The target was a bacterial SnoaL-like domain-containing protein. Its binding site combined a helical patch, neighbouring strands and several loops, and the binder was a nanobody of 124 residues. All structures and binding effects described here were computed, and none were measured.

Target sequence: MSLEEKIVSAVHTYLASFERKDLDAIIDLYADDCWIEDPVGSDRKVGKPALREFYQIAMDAGAKGTLESEIRVAGNEAAFAFCIEIETKKGPMTINPIDVMTFNEEGKITSMRAFFGPRNQRMV

Starting nanobody sequence: QVQLVESGGGLVQAGGSLRLSCAASERADSINSMGWFRQAPGKEREFVAAIDLMFGNTDYADSVKGRFTISRDNNKNTISLQMNSLKPEDTAVYYCAASVLLGPLRPESDYEHWGQGTQVTVSS

Computed backbone of the complex, before any changes:
Amino acid sequence: MSLEEKIVSAVHTYLASFERKDLDAIIDLYADDCWIEDPVGSDRKVGKPALREFYQIAMDAGAKGTLESEIRVAGNEAAFAFCIEIETKKGPMTINPIDVMTFNEEGKITSMRAFFGPRNQRMV
Amino acid sequence: QVQLVESGGGLVQAGGSLRLSCAASERADSINSMGWFRQAPGKEREFVAAIDLMFGNTDYADSVKGRFTISRDNNKNTISLQMNSLKPEDTAVYYCAASVLLGPLRPESDYEHWGQGTQVTVSS
């Protein structure tokens, strides 16, 4: 598979893994030397143990991810818009982030930044 | 209705410490962010600190960074503000605020619920 094909496959796996609650599948998409900012502006979470903590919280909230745009790939980077639905005590809430990811030559994610703010969230 | 009750204000000498608390009512079924604002006499209310209750992400005003720490207690719908190295300039009424949105949130307009405030006075 080309690097582009690996990147597209990784993004689809990333989104599908939330509904399946497959924490190992999400973490295996990342390189060992990785970090995330989710949302952008928050403290960076570095390395797979920190990412496991983060994604476990999202999965416990019942996160379900749906792609909203074509995945844009340029070189070793990708950007895509998607919808995450989570459960709250008052009902479902949707968040519409744009993720920007960087990848290594093996197609593993080296960084992820999630762009969303107050205007990209609503109760359903 | 969500009700927010602040406590822990008082008089302290410069260089001292105080810990503020804010409890949200048990009817706060979908509060996802909380924060602290303050208003000194003759000044506009300003952002101090905020926390996202789901993921624990925090944000601080530059004037308090390194001296103040916001934290949450997941069991009690309660946040705290540990204020160290207090200065006369920190003298203000401190307000707790809450939002249904994932945070951390800076603008006052993103918060729907507000407490009545607690006085902090730092003497020189």

Residues were numbered sequentially along each chain, without an antibody numbering scheme. In the starting model, the binder's CDR1 lay against target Lys89 and Lys90. CDR2 met the helix bearing target Phe54, Ile57 and Ala58 and the loop from Asp38 to Lys45, while CDR3 reached target Ile95, Pro118 and Gln121. Each trial edited the working design, meaning the best binder so far, and was compared with it.

In trial 1, p.Asp29Gln/p.Leu102Asn likely made the binder much looser than the starting design. Binder Asp29 in CDR1 had rested against target Lys89, and Leu102 in CDR3 had packed on target Ile95 while its backbone hydrogen-bonded to Gln121. The variant could not be placed reliably on the target. Losing a negative charge beside a lysine and putting a polar amide against an isoleucine were both plausible causes. Neither edit was kept.

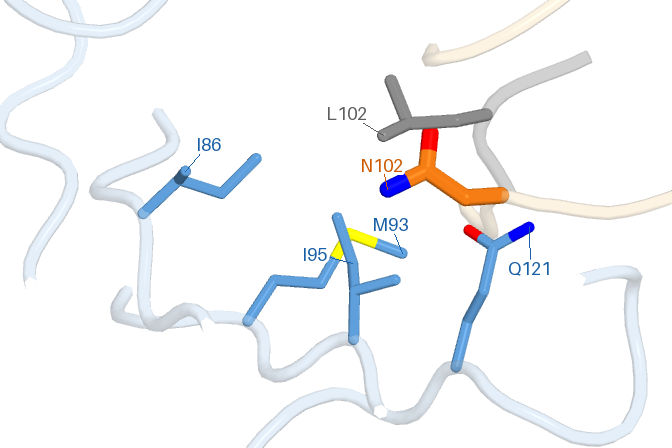
The p.Leu102Asn edit near target Ile95 and Gln121, with the variant laid onto the earlier pose, the old side chain gray, the new one orange and target residues blue. These views use one predicted model apiece and draw its polar contacts as dashes; the text goes by what most predictions agree on, which may be fewer bonds.

In trial 2, introducing p.Met54Leu/p.Leu101Phe improved predicted binding. In CDR2, Met54 had touched target Ala61 and Ile86, whereas Leu54 settled against target Ile57. In CDR3, Phe101 kept the leucine's partners, target Pro118 and Gln121. Binder Asn57 lost its packing on target Ser42, but binder Thr58 gained hydrogen bonds to target Asp43, including a backbone-to-backbone one. That gain may have outweighed the new approach of binder Asp59 to the same negative residue. The pair was carried forward, with the credit undivided.

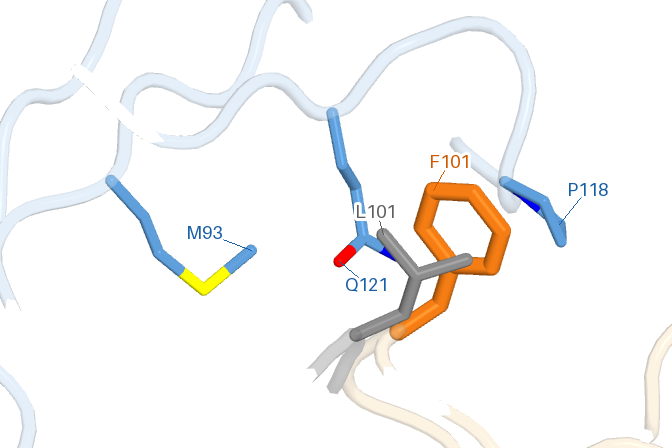
The p.Leu101Phe edit with target Met93, Pro118 and Gln121.

Trial 3, p.Ile31Leu/p.Phe55Met, gave essentially no predicted change from the working design. Position 31 in CDR1 had no persistent target contact with either side chain. Met55 in CDR2 covered target Phe54, Ile57 and Ala58 just as the phenylalanine had, although binder Leu54 lost its contact with target Ile57. The helical patch thus seemed to accept a flexible hydrophobic chain in place of a ring. The working design was retained.

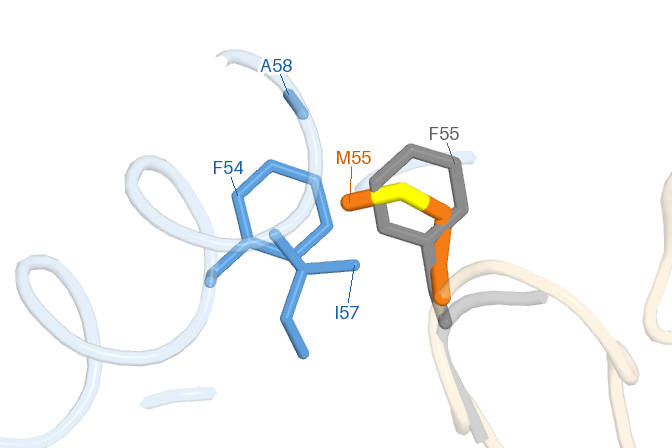
The p.Phe55Met edit with target Phe54, Ile57 and Ala58.

In trial 4, p.Ser30Arg/p.Gly103Asp was predicted to make the binder far looser. Ser30 in CDR1 had only grazed target Lys90, and Gly103 in CDR3 had grazed target Pro39. No dependable binding geometry emerged for the variant. Arginine may have been repelled by the target's lysines, or aspartate may have crowded a spot that suited glycine's small size and backbone freedom. Both edits were dropped.

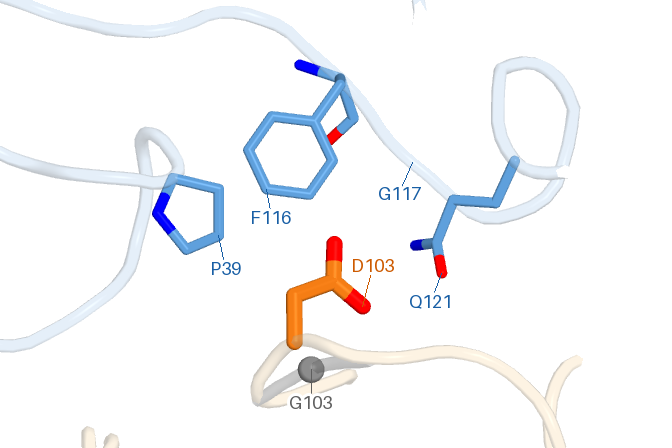
The p.Gly103Asp edit near target Pro39, Phe116, Gly117 and Gln121, with the variant laid onto the earlier pose.

In trial 5, introducing p.Ala28Gly/p.Phe101Tyr had no appreciable effect on modelled binding. Gly28 in CDR1 brushed target Lys90, where the alanine had made no lasting contact. Tyr101 packed on target Pro118 and Gln121 as before, suggesting room for a hydroxyl. Binder Asp59 no longer sat close to target Asp43, but relieving that like-charge pairing brought no net benefit. The edits were not adopted.

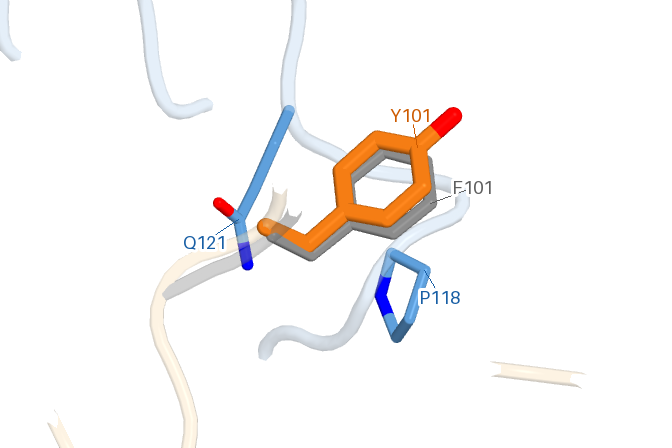
The p.Phe101Tyr edit with target Pro118 and Gln121.

Trial 6, p.Ser30Glu/p.Phe101Met, was a large predicted regression. Glu30 packed on target Lys90, which the serine had scarcely reached, but Met101 retained only target Gln121 and let go of Pro118. In CDR2, binder Asn57 regained target Ser42, while Thr58 lost its backbone pairing with target Asp43 and Asp59 moved away from that residue. The lost proline contact and backbone bond may have cost more than an acid beside a lysine could repay. The pair was discarded.

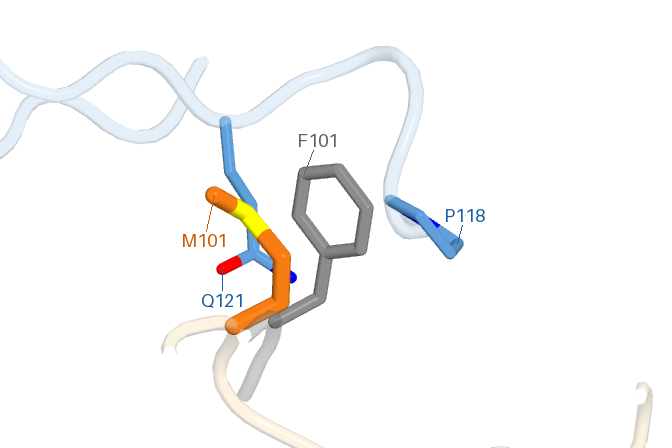
The p.Phe101Met edit with target Pro118 and Gln121.

In trial 7, p.Asn57Lys/p.Phe101Leu likely loosened binding greatly. Binder Asn57 in CDR2 had hydrogen-bonded to target Lys45 and the backbone of Asp38, and Phe101 had covered target Pro118 and Gln121. The variant's position on the target was too uncertain to assign contacts. Because Leu101 had packed there in the starting design, suspicion fell on Lys57, a long positive side chain introduced beside target Lys45. The working design stood.

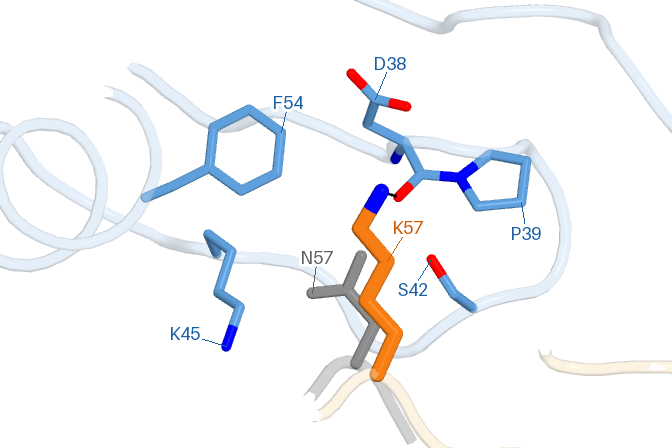
The p.Asn57Lys edit with target Asp38, Pro39, Ser42, Lys45 and Phe54.

In trial 8, introducing p.Asn32Leu/p.Val100Glu strengthened computed binding. Asn32 in CDR1 had only skimmed target Thr88 and Met93, whereas Leu32 packed on Met93, a good chemical match between nonpolar side chains. In CDR3, Val100 had lightly touched target Met93, and Glu100 lightly touched both Met93 and Lys90. Hydrophobic burial and attraction to the lysine could each have contributed. Both edits entered the working design.

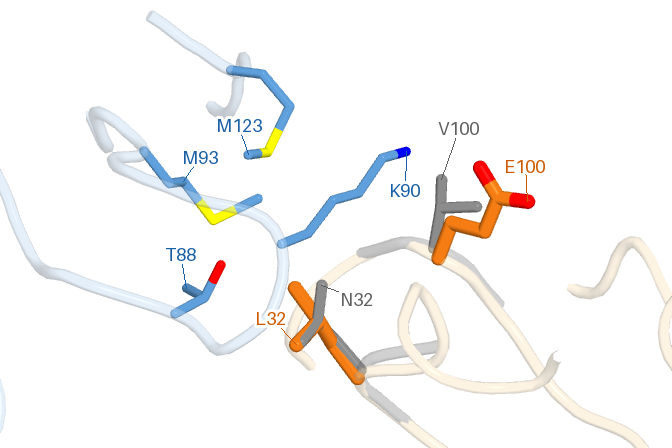
The p.Asn32Leu/p.Val100Glu edits with target Thr88, Lys90, Met93 and Met123.

Trial 9, p.Phe55Tyr/p.Asn57Leu, fell far below the working design in predicted binding. Tyr55 kept target Ile57 but exchanged Phe54 and Ala58 for Ala61 and Ile86. Binder Leu57 packed on target Phe54, giving up the asparagine's hydrogen bonds to target Asp38 and Lys45, and binder Asp59 came to rest on target Ser42. The hydroxyl may have pushed the ring off its nonpolar seat, while leucine could not satisfy the polar loop. Neither edit went forward.

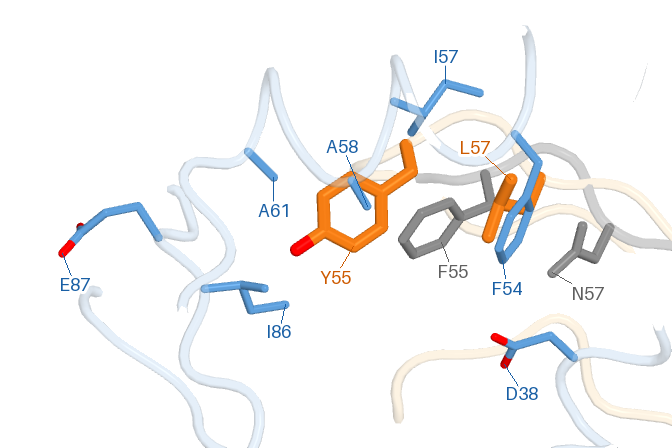
The p.Phe55Tyr/p.Asn57Leu edits with target Asp38, Phe54, Ile57, Ala58, Ala61, Ile86 and Glu87.

In trial 10, p.Ala28Ser/p.Asn57Ser likely made the binder tighter. Ser28 made glancing contact with target Lys89, where the alanine had had no stable partner. Binder Ser57 gave up the asparagine's hydrogen bonds and only skimmed target Asp38, Ser42, Lys45 and Phe54, so those bonds were apparently dispensable. In CDR1, the backbone of Ile31 gained a hydrogen bond to target Lys89, and Leu32 packed on the same lysine. Either serine might have allowed this closer seating, and both were carried forward.

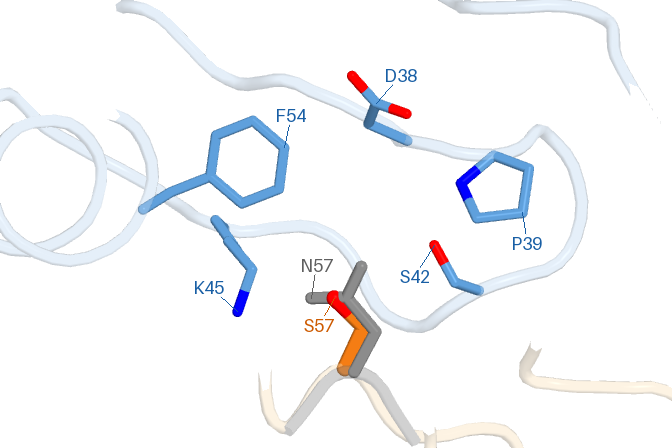
The p.Asn57Ser edit with target Asp38, Pro39, Ser42, Lys45 and Phe54.

In trial 11, introducing p.Ile31Val/p.Phe101Tyr left predicted binding about the same. Val31 preserved the hydrogen bond to target Lys89, as was reasonable for a bond made by the backbone. Tyr101 again matched the phenylalanine's packing on target Pro118 and Gln121. The working design kept Ile31 and Phe101.

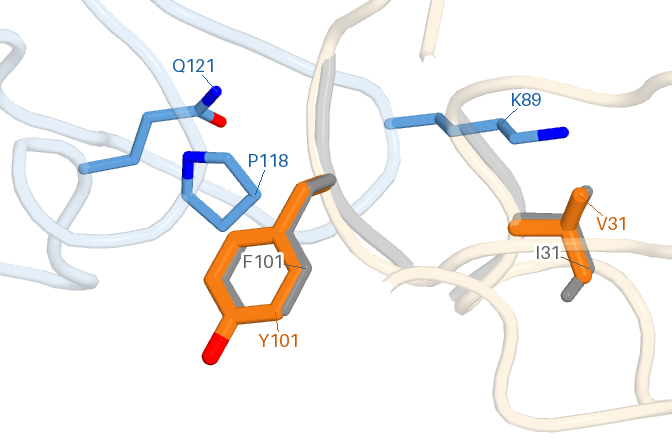
The p.Ile31Val/p.Phe101Tyr edits with target Lys89, Pro118 and Gln121.

Trial 12, p.Phe55Leu/p.Leu102Ser, was a modelled step backward. Leu55 held target Ala58 and picked up Ile86, but lost Phe54 and Ile57. Ser102 kept the backbone bond to target Gln121 without the packing on Ile95. Binder Leu54 gained target Ile86 and Thr88, and binder Asp29 gained packing on target Lys89, but binder Ile31 and Leu32 lost their hold on the target's lysines. The smaller side chains probably left both hydrophobic patches less well covered. The edits were set aside.

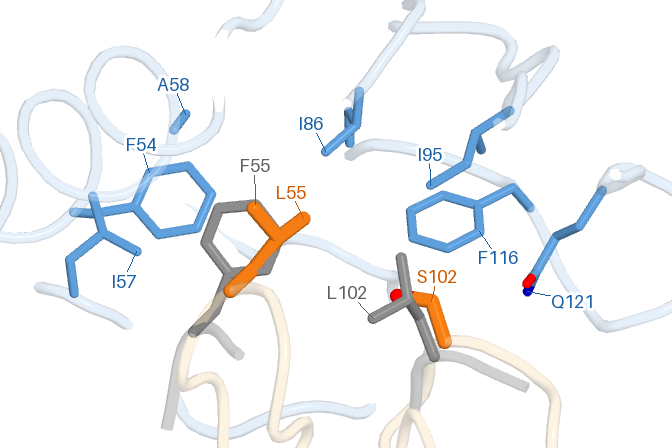
The p.Phe55Leu/p.Leu102Ser edits with target Phe54, Ile57, Ala58, Ile86, Ile95, Phe116 and Gln121.

In trial 13, p.Asp29Ser/p.Pro104Leu was expected to make binding much looser. Binder Asp29 had formed a backbone-to-backbone hydrogen bond with target Lys90, whereas Ser29 merely packed on Lys89. Pro104 in CDR3 had lain against target Pro39 and Ser42, and Leu104 kept only Ser42. Binder Ser30 gained packing on target Lys90, but Ile31 and Leu32 again lost their lysine contacts. The aspartate's charge or the proline's rigidity may have helped position the loops, and both residues were retained.

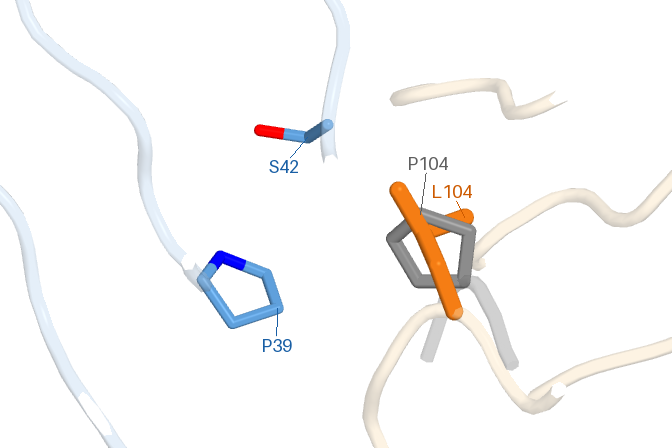
The p.Pro104Leu edit with target Pro39 and Ser42.

In trial 14, introducing p.Phe55Tyr/p.Asp110Gln severely impaired predicted binding. The nanobody shifted on the target, and Tyr55 left the phenylalanine's patch to brush target Ala61, Ile86, Glu87 and Thr88. Gln110 in CDR3 lost the aspartate's contact with target Pro118. The backbone of binder Ile31 switched from target Lys89 to Lys90, Leu32 lost Lys89, and Leu54 moved from target Ile57 to Thr88. This second displacement of Tyr55 suggested that the helical patch disfavored a hydroxyl, though the edit was never tested alone. The pair was rejected.

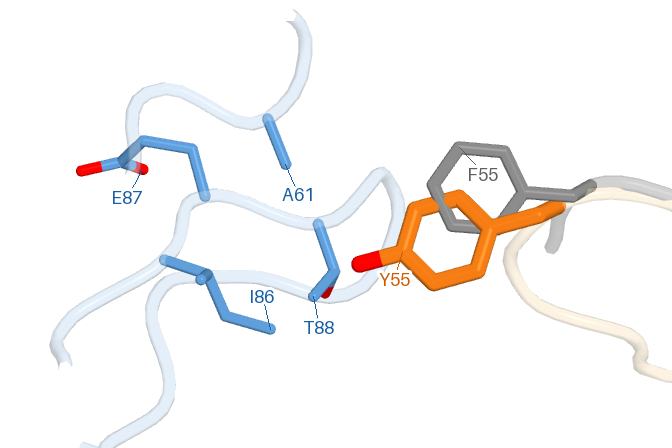
The p.Phe55Tyr edit near target Ala61, Ile86, Glu87 and Thr88, with the old binder laid onto the new pose.

Trial 15, p.Ser30Ile/p.Phe101Leu, came out about level with the working design in predicted binding. Ile30 touched target Lys90 as lightly as the serine had, and Leu101 maintained the packing on target Pro118 and Gln121. A ring therefore seemed unnecessary at binder position 101, which cautioned against crediting phenylalanine for the gain in trial 2. The edits were not taken up.

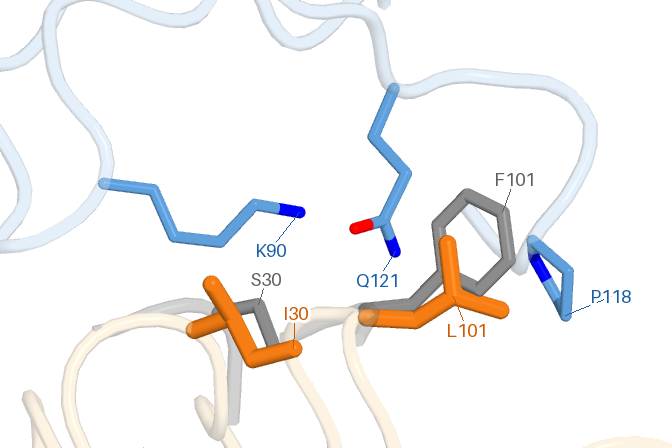
The p.Ser30Ile/p.Phe101Leu edits with target Lys90, Pro118 and Gln121.

The best design overall came from trial 10 and carried p.Ala28Ser/p.Asn32Leu/p.Met54Leu/p.Asn57Ser/p.Val100Glu/p.Leu101Phe. It was predicted to bind far better than the starting nanobody, with a confidently modelled interface.

Final nanobody sequence: QVQLVESGGGLVQAGGSLRLSCAASERSDSILSMGWFRQAPGKEREFVAAIDLLFGSTDYADSVKGRFTISRDNNKNTISLQMNSLKPEDTAVYYCAASEFLGPLRPESDYEHWGQGTQVTVSS

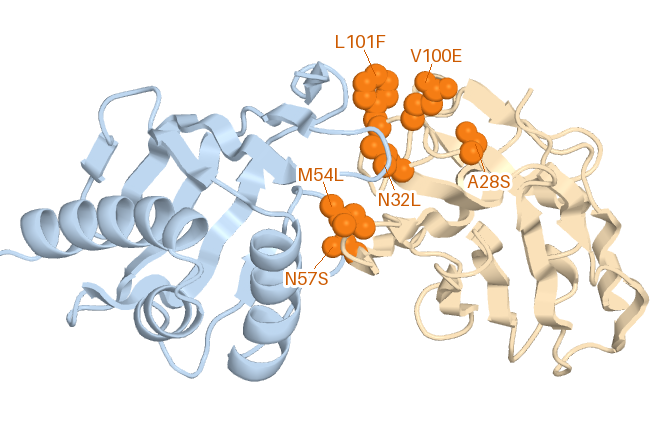
The whole final complex, with the target pale blue, the binder pale orange and side chains that differ from the start shown as orange spheres.

The predictions favored hydrophobic side chains on the target's nonpolar patches and backbone hydrogen bonds along its loops, although paired edits left individual preferences as inferences. Target Phe54, Ile57 and Ala58 suited phenylalanine or methionine at binder position 55, with Leu54 alongside. Target Met93 suited binder Leu32, and target Ile95 suited binder Leu102. Target Pro118 and Gln121 accepted phenylalanine, tyrosine or leucine at binder position 101, with binder Leu105 and Asp110 also on the proline.

Around target Lys89 and Lys90, the favored arrangement used backbone bonds from binder positions 29, 31 and 100, with acidic side chains at 29 and 100 and an uncharged one at 30. The loop around target Asp43 was best met by a small polar residue at binder position 57, hydrogen bonds from Thr58, and packing from framework Tyr60 and CDR3 Pro104. The predictions argued against designs with tyrosine or leucine at binder position 55, lysine or leucine at 57, methionine at 101 or a polar residue at 102, and against those replacing binder Asp29, Gly103, Pro104 or Asp110.